# Minibinder mutations against a HicB-like antitoxin

The target is a HicB-like antitoxin of toxin-antitoxin system domain-containing protein from the Terrabacteria group.

Target sequence: MLYRYKVILEWDEEGKGYVVSVPALPGCFTQGNIVEEALERAKEAIAGHLEALAQEGLPLPTKDVEIAEVQVEIAS

Starting minibinder sequence: SMALINRIQAQILFYFQVIGNPELARERAIEVVEEYLKEGKISEKEYEALKEVVDDLYELAKKAEKEGIEPQDERFIKEALRILEKVYEILQ

Predicted complex (target, then binder):
Amino acid sequence: MLYRYKVILEWDEEGKGYVVSVPALPGCFTQGNIVEEALERAKEAIAGHLEALAQEGLPLPTKDVEIAEVQVEIAS
Amino acid sequence: SMALINRIQAQILFYFQVIGNPELARERAIEVVEEYLKEGKISEKEYEALKEVVDDLYELAKKAEKEGIEPQDERFIKEALRILEKVYEILQ
């Protein structure tokens, strides 16, 4: 079954790579040195997290998050 | 395989992120590693090495607990991911 999850990639200067978080899956994290690697690792990280939720009898998320942008003007 | 490596890392991290009791998180994570051994997906040498990774995370979680650092804190997550990078070294 195919699921979609939004991910956030944040550069970690100390680790010299990207830390990936999954907003719909609190506690699901992974890392990769470049965006492509981080995204590939995220696929399996999400799968593993979902498998562990099922193993523990915990609910799977039914909806992902929404990402939106707003524009603000800041006085200088 | 890279898929197995990433899957094991995520399952171990799940317990230290979602289960609030470090002792129980350790026990559950070890059970995951034991199942991979029973299924023939990892060797006994790899199994013993992965248990050490789980113990390293347990010690990190105990330290965080004493310092009042939540599992979702950036400091814990970065250190945990650094420890979990050992999974790639073990299973290559």

All structures and outcomes here are computed predictions, and none has been measured in an experiment.

1. Valine 18, on binder helix 1, is mutated to methionine. The valine only grazes the target's Pro26, His49 and Leu58. The mutant ranks about level with the starting design, which remains the parent, the design on which further mutations are made. Met18 keeps just a faint contact with Pro26, so the longer hydrophobic side chain appears to find nothing more to pack against.

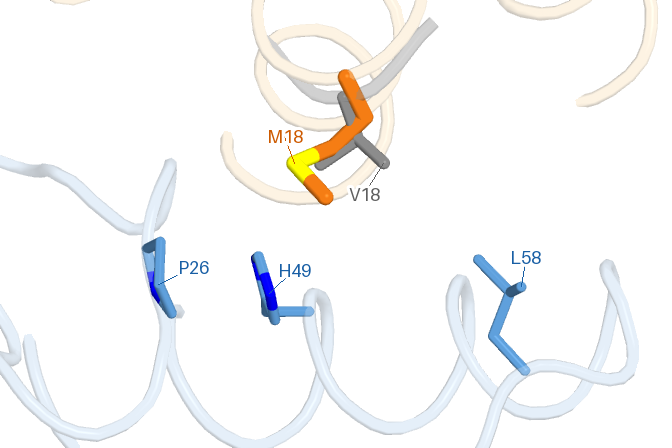
Valine 18 to methionine near target Pro26, His49 and Leu58, with the old side chain gray, the new one orange and target residues blue. Dashes in these pictures mark polar contacts in a single prediction; some don't hold up in repeat predictions, and the text doesn't count them.

2. Tyrosine 15 on helix 1 is changed to arginine. The tyrosine lies against the target's Glu56 and hydrogen-bonds to it. Predicted affinity increases, and this mutant becomes the parent. Arg15 forms a salt bridge with Glu56, hydrogen-bonds to target Gln55 and packs against target Ala52 and Glu56. A long, positive side chain probably suits this acidic stretch of the target helix. Elsewhere, the binder's Asn6 and Gln9 gain hydrogen bonds to target Arg41, while Gln9 loses its bond to target Thr30.

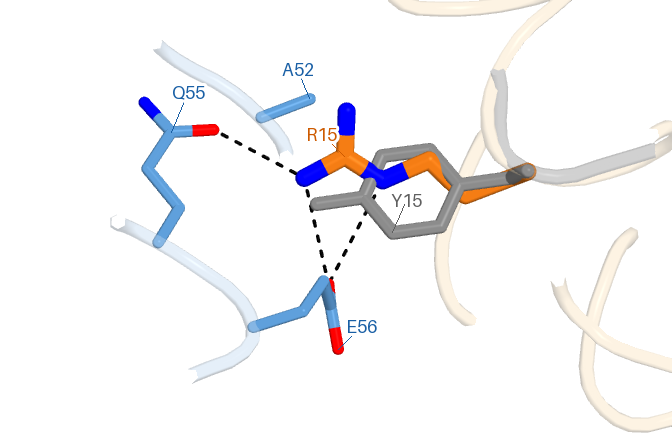
Tyrosine 15 to arginine, with target Ala52, Gln55 and Glu56.

3. The mutation is glutamine 17 to arginine, at a helix 1 position that rests on the target's Gly27 and Phe29. It ranks far worse than the parent and is dropped. Arg17 stays on Gly27 and hydrogen-bonds to its backbone, but leaves Phe29, and the binder's Asn6 and Gln9 lose their bonds to target Arg41. The new backbone bond seems a poor exchange for those contacts, and the charge has no acidic partner here.

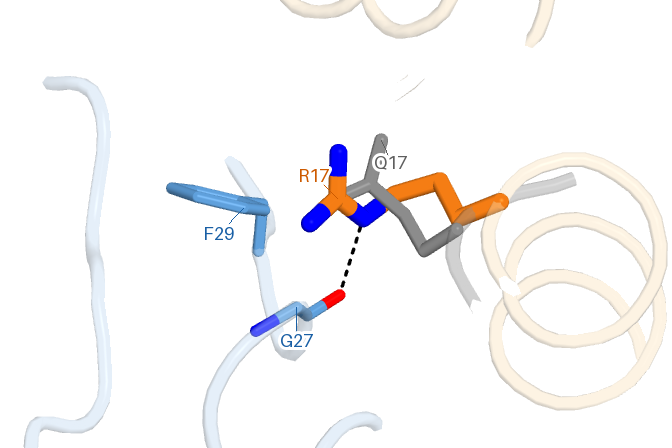
Glutamine 17 to arginine, with target Gly27 and Phe29.

4. Two mutations are made on helix 1: asparagine 6 to aspartate and valine 18 to lysine. Asn6 hydrogen-bonds to target Arg41 and packs against Arg41 and Glu44, while Val18 has only glancing contacts. The pair scores above the parent, and both mutations are carried forward. Asp6 makes a salt bridge with Arg41, and Lys18 donates a hydrogen bond to the backbone of target Pro26. Either new interaction could account for the gain, and this mutant does not separate them.

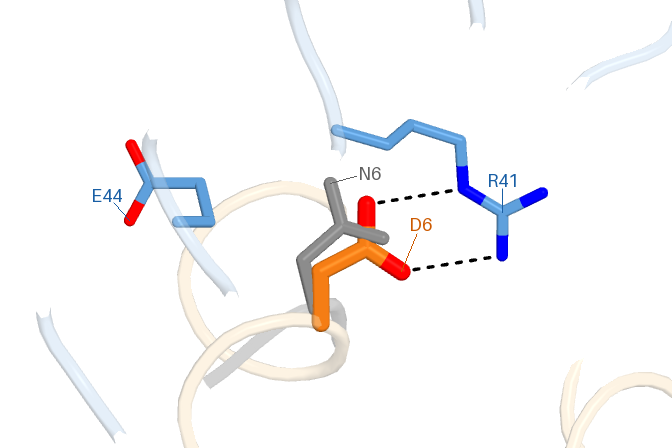
Asparagine 6 to aspartate, with target Arg41 and Glu44.

5. This mutant combines leucine 37 to lysine on helix 2 with isoleucine 90 to lysine on helix 4. Neither original residue is in lasting contact with the target. It ranks better and takes over as the parent. The lysines also stay out of the interface, and the binder's Asp6 and Leu13 lose packing against target Arg41 and Phe29, respectively. The contacts do not explain the gain, although added positive charge might favor binding to an acidic target.

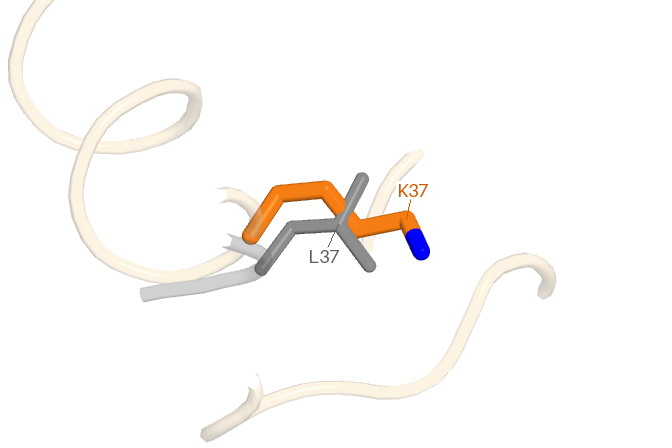
Leucine 37 to lysine, with no target residue near enough to be drawn.

6. Arginine 15 is mutated to glutamate. In the parent it contacts the target's Ala52 and Gln55 and pairs with Glu56. Predicted affinity decreases, so Arg15 stays. Glu15 loses these interactions and puts a negative charge close to Glu56, which makes repulsion a likely cause. The hydrogen bond from binder Lys18 to target Pro26 also disappears.

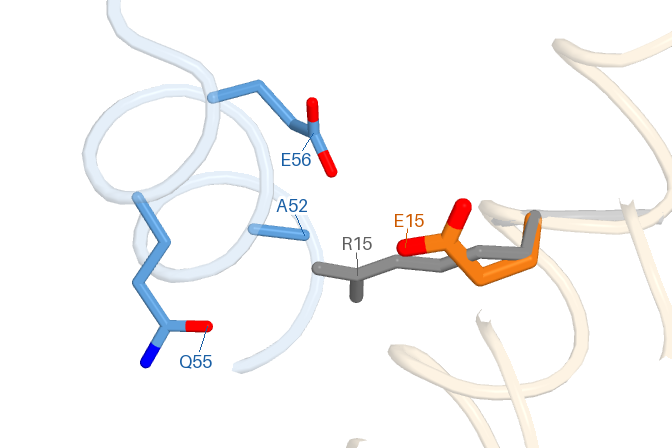
Arginine 15 to glutamate, with target Ala52, Gln55 and Glu56.

7. Valine 32 to glutamine on helix 2 is paired with glutamate 85 to tryptophan on helix 4. Val32 brushes target Gln55, whereas Glu85 hydrogen-bonds to target Gln31 and forms a salt bridge with target Arg41. The combination is predicted to be damaging and is not kept. Gln32 remains peripheral, and Trp85 lies against the target's Gln31, Asn33 and Arg41 without either polar interaction. Losing the charge pair is a plausible cause, but binder Gln11 also loses its bond to target Gln55 and binder Arg15 loses packing, so the cost cannot be assigned to one site.

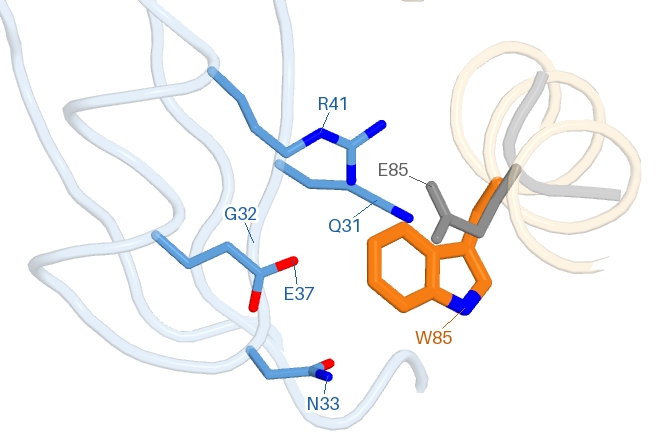
Glutamate 85 to tryptophan, with target Gln31, Asn33, Glu37 and Arg41.

8. The mutations are arginine 28 to lysine on helix 2 and leucine 81 to phenylalanine on helix 4. Arg28 pairs with target Glu56. Leu81 sits on the target's sheet against Val19, Phe29, Thr30 and Gln31, with a backbone hydrogen bond to Gln31. The mutant scores below the parent, which is retained. Both new residues reproduce the old contacts, so there is no obvious explanation. Binder Lys78 does stop packing against target Asp12, perhaps because the larger ring nudges helix 4.

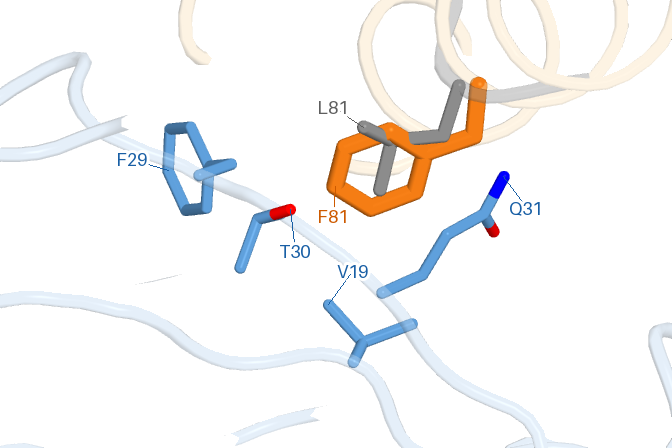
Leucine 81 to phenylalanine, with target Val19, Phe29, Thr30 and Gln31.

9. Alanine 3 to isoleucine and arginine 7 to methionine are made together on helix 1. Ala3 touches target Glu44, and Arg7 forms salt bridges with target Glu44 and Glu51. This mutant ranks worse and is set aside. Ile3 still touches Glu44, but Met7 packs only against target Ala47, and binder Gln11 loses its hydrogen bond to Glu51. Leaving the glutamates without their positive partner is the likelier problem, though a contribution from Ile3 cannot be excluded.

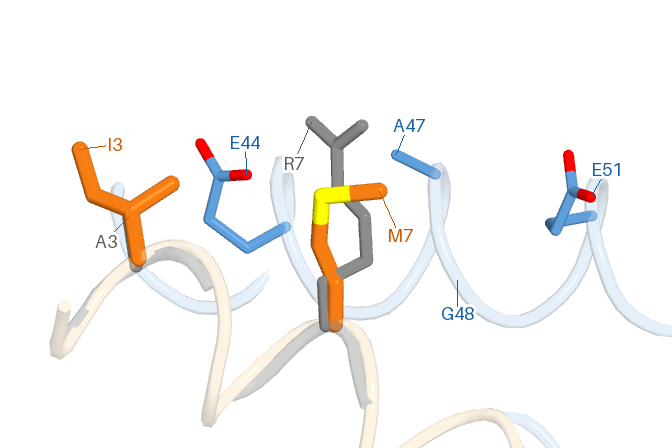
Arginine 7 to methionine and alanine 3 to isoleucine, with target Glu44, Ala47, Gly48 and Glu51.

10. Arginine 7 to tryptophan is combined with isoleucine 77 to threonine. Arg7 bridges the target's Glu44 and Glu51, and Ile77 on helix 4 rests against target Phe29. Predicted affinity decreases sharply, and the parent stands. Trp7 covers target Ala47 and Gly48 and hydrogen-bonds to the Ala47 backbone, but the salt bridges are gone, as is the bond from binder Gln11 to Glu51. Thr77 still meets Phe29, although a smaller, polar side chain is probably a poorer partner for the ring. Both mutations may contribute.

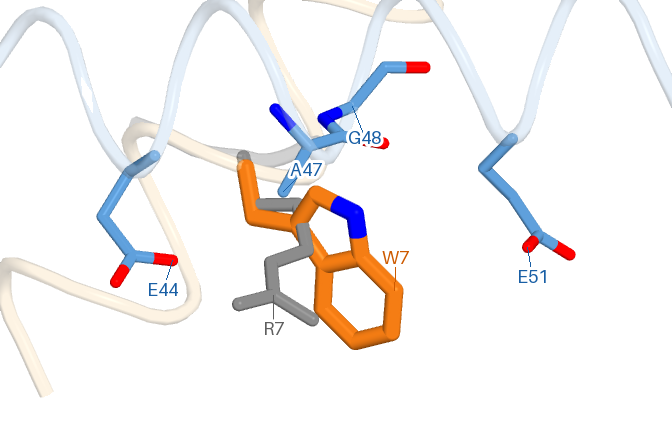
Arginine 7 to tryptophan, with target Glu44, Ala47, Gly48 and Glu51.

11. Here the mutations are arginine 7 to asparagine and leucine 81 to serine. Arg7 pairs with the glutamates of the target helix, and Leu81 covers the target's Val19, Phe29, Thr30 and Gln31. The result scores below the parent, and neither mutation is kept. Asn7 hardly reaches the target, Ser81 packs against Gln31 alone, and the salt bridge between binder Lys78 and target Asp12 is lost. The shorter side chains presumably give up both charge pairing and hydrophobic burial.

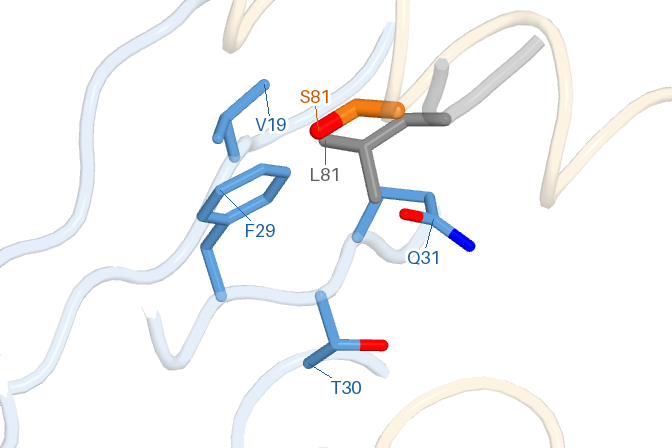
Leucine 81 to serine, with target Val19, Phe29, Thr30 and Gln31.

12. Alanine 3, which lies against target Glu44 near the start of helix 1, is mutated to arginine. The mutation is predicted to be tolerated, with no clear gain, so the parent keeps Ala3. Arg3 packs against Glu44 without forming a salt bridge. Simply placing a positive residue beside an acidic one appears not to be enough.

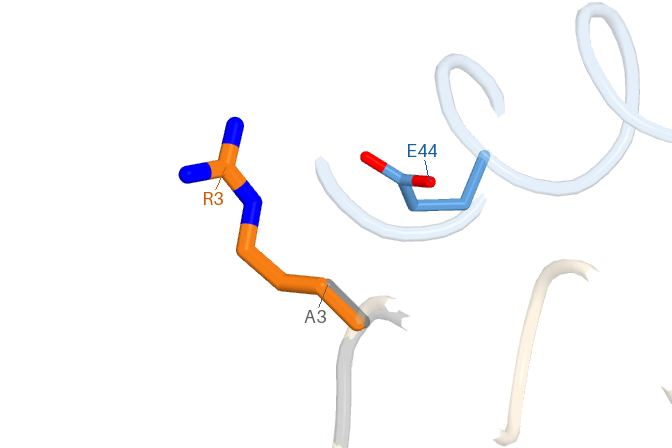
Alanine 3 to arginine, with target Glu44.

13. Arginine 28 to lysine is now made alone, replacing a salt-bridge partner of target Glu56. The mutant ranks about the same as the parent and is not adopted. Lys28 makes only marginal contact with Glu56, which suggests that this bridge is dispensable, perhaps because binder Arg15 pairs with the same glutamate. The result also points to Phe81 as the likelier source of the loss in mutant 8.

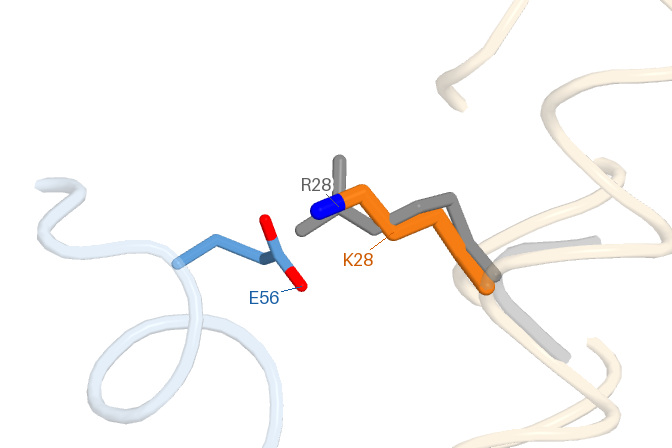
Arginine 28 to lysine, with target Glu56.

14. Arginine 7 to alanine accompanies leucine 81 to phenylalanine. The original residues contact the target's Glu44 and Glu51 and its sheet around Phe29, respectively. The pair is predicted to be strongly damaging and is discarded. Ala7 is too short to do more than skim target Glu44 and Gly48, and binder Gln11 no longer hydrogen-bonds to Glu51. Phe81 keeps the packing on the sheet but loses the backbone bond to target Gln31. The drop is larger than in mutant 8, which also carries Phe81, consistent with an added cost of removing Arg7.

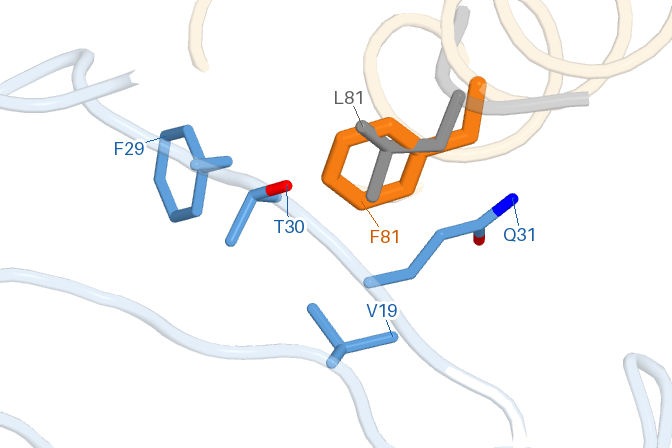
Leucine 81 to phenylalanine, shown against target Val19, Phe29, Thr30 and Gln31.

15. Leucine 13 to serine and arginine 15 to histidine are combined on helix 1. In the parent, Leu13 only lightly touches target Gly27 and Phe29, while Arg15 engages target Ala52, Gln55 and Glu56. Predicted affinity is essentially unchanged, and the parent is retained. His15 keeps only packing against Glu56, but the binder's Ser13, Gln17 and Ala80 all settle against Phe29. That packing may offset the lost salt bridge, or histidine may be an adequate substitute that avoids the repulsion seen with glutamate.

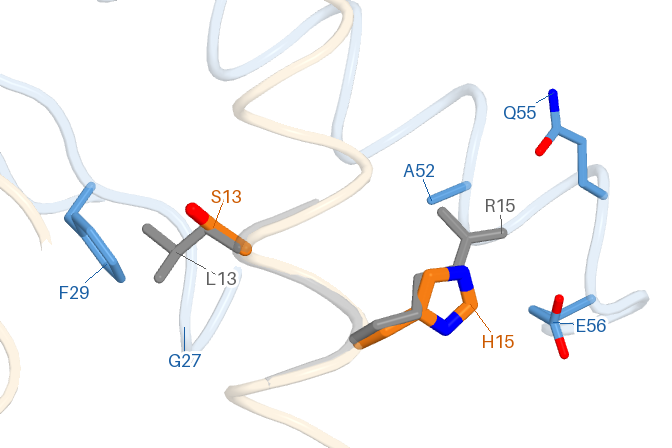
Arginine 15 to histidine and leucine 13 to serine, with target Gly27, Phe29, Ala52, Gln55 and Glu56.

16. Glutamine 11 on helix 1 is mutated to phenylalanine. The glutamine lies over target Gly48 and hydrogen-bonds to target Glu51 and Gln55. The mutant ranks worse, leaving the parent in place. Phe11 packs against Gly48 and Glu51 but cannot make the side-chain hydrogen bonds, and the binder's Ala10 and Arg15 both lose packing. The ring probably crowds its neighbors as well as depriving polar target groups of a partner.

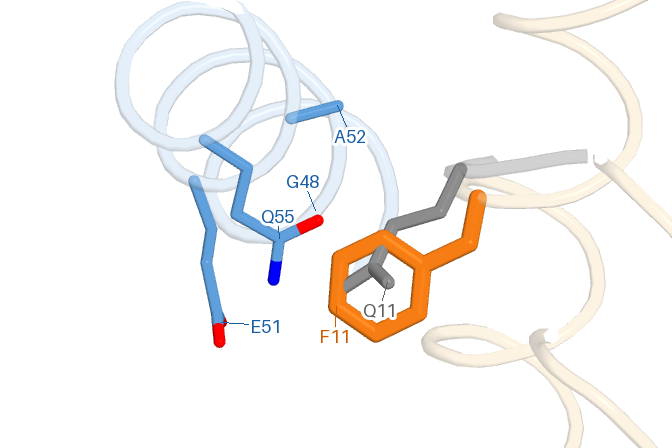
Glutamine 11 to phenylalanine, with target Gly48, Glu51, Ala52 and Gln55.

The best design overall is mutant 5, which ranks far better than the start and has a confidently predicted interface. It carries asparagine 6 to aspartate, tyrosine 15 to arginine, valine 18 to lysine, leucine 37 to lysine and isoleucine 90 to lysine.

Final sequence: SMALIDRIQAQILFRFQKIGNPELARERAIEVVEEYKKEGKISEKEYEALKEVVDDLYELAKKAEKEGIEPQDERFIKEALRILEKVYEKLQ

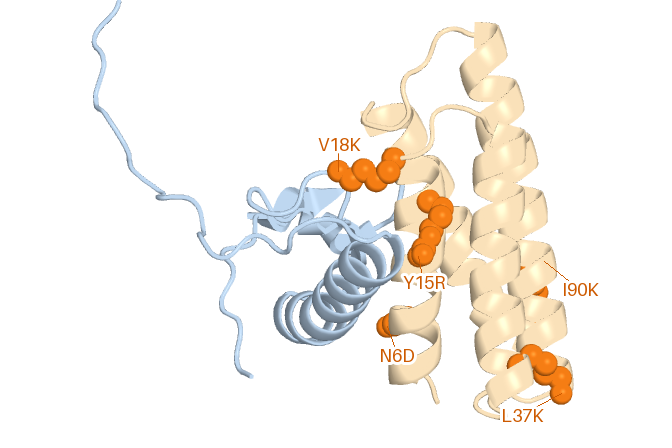
The final complex, with the target pale blue, the binder pale orange and the side chains that differ from the start as orange spheres.

The predictions favor a binder whose helix 1 matches the charges and polar groups along the target helix. Arginine is preferred at binder position 7, between target Glu44 and Glu51: every mutant lacking it ranks worse, although each carries a second mutation. Position 11 favors glutamine, with its hydrogen bonds, over phenylalanine. Opposite target Glu56, position 15 favors arginine over tyrosine or glutamate, and tolerates histidine alongside Ser13. The target's Arg41 is met by the binder's acidic Asp6 and Glu85. Asp6 with Lys18, and Lys37 with Lys90, are predicted to be advantageous as pairs, with their individual shares unknown.

The modelled hydrophobic contacts come mainly from binder Ile77 and Leu81 around target Phe29, where medium-sized aliphatic side chains appear to fit best, and from binder Phe14, never varied here, against target His49, Ala52 and Leu53. Binder positions 3 and 28 accept arginine and lysine, respectively, without gain. The predictions argue against arginine at 17, glutamate at 15 and phenylalanine at 11. On the weaker evidence of double mutants, they also disfavor phenylalanine or serine at 81, and trading the salt bridges at 7 or 85 for hydrophobic bulk.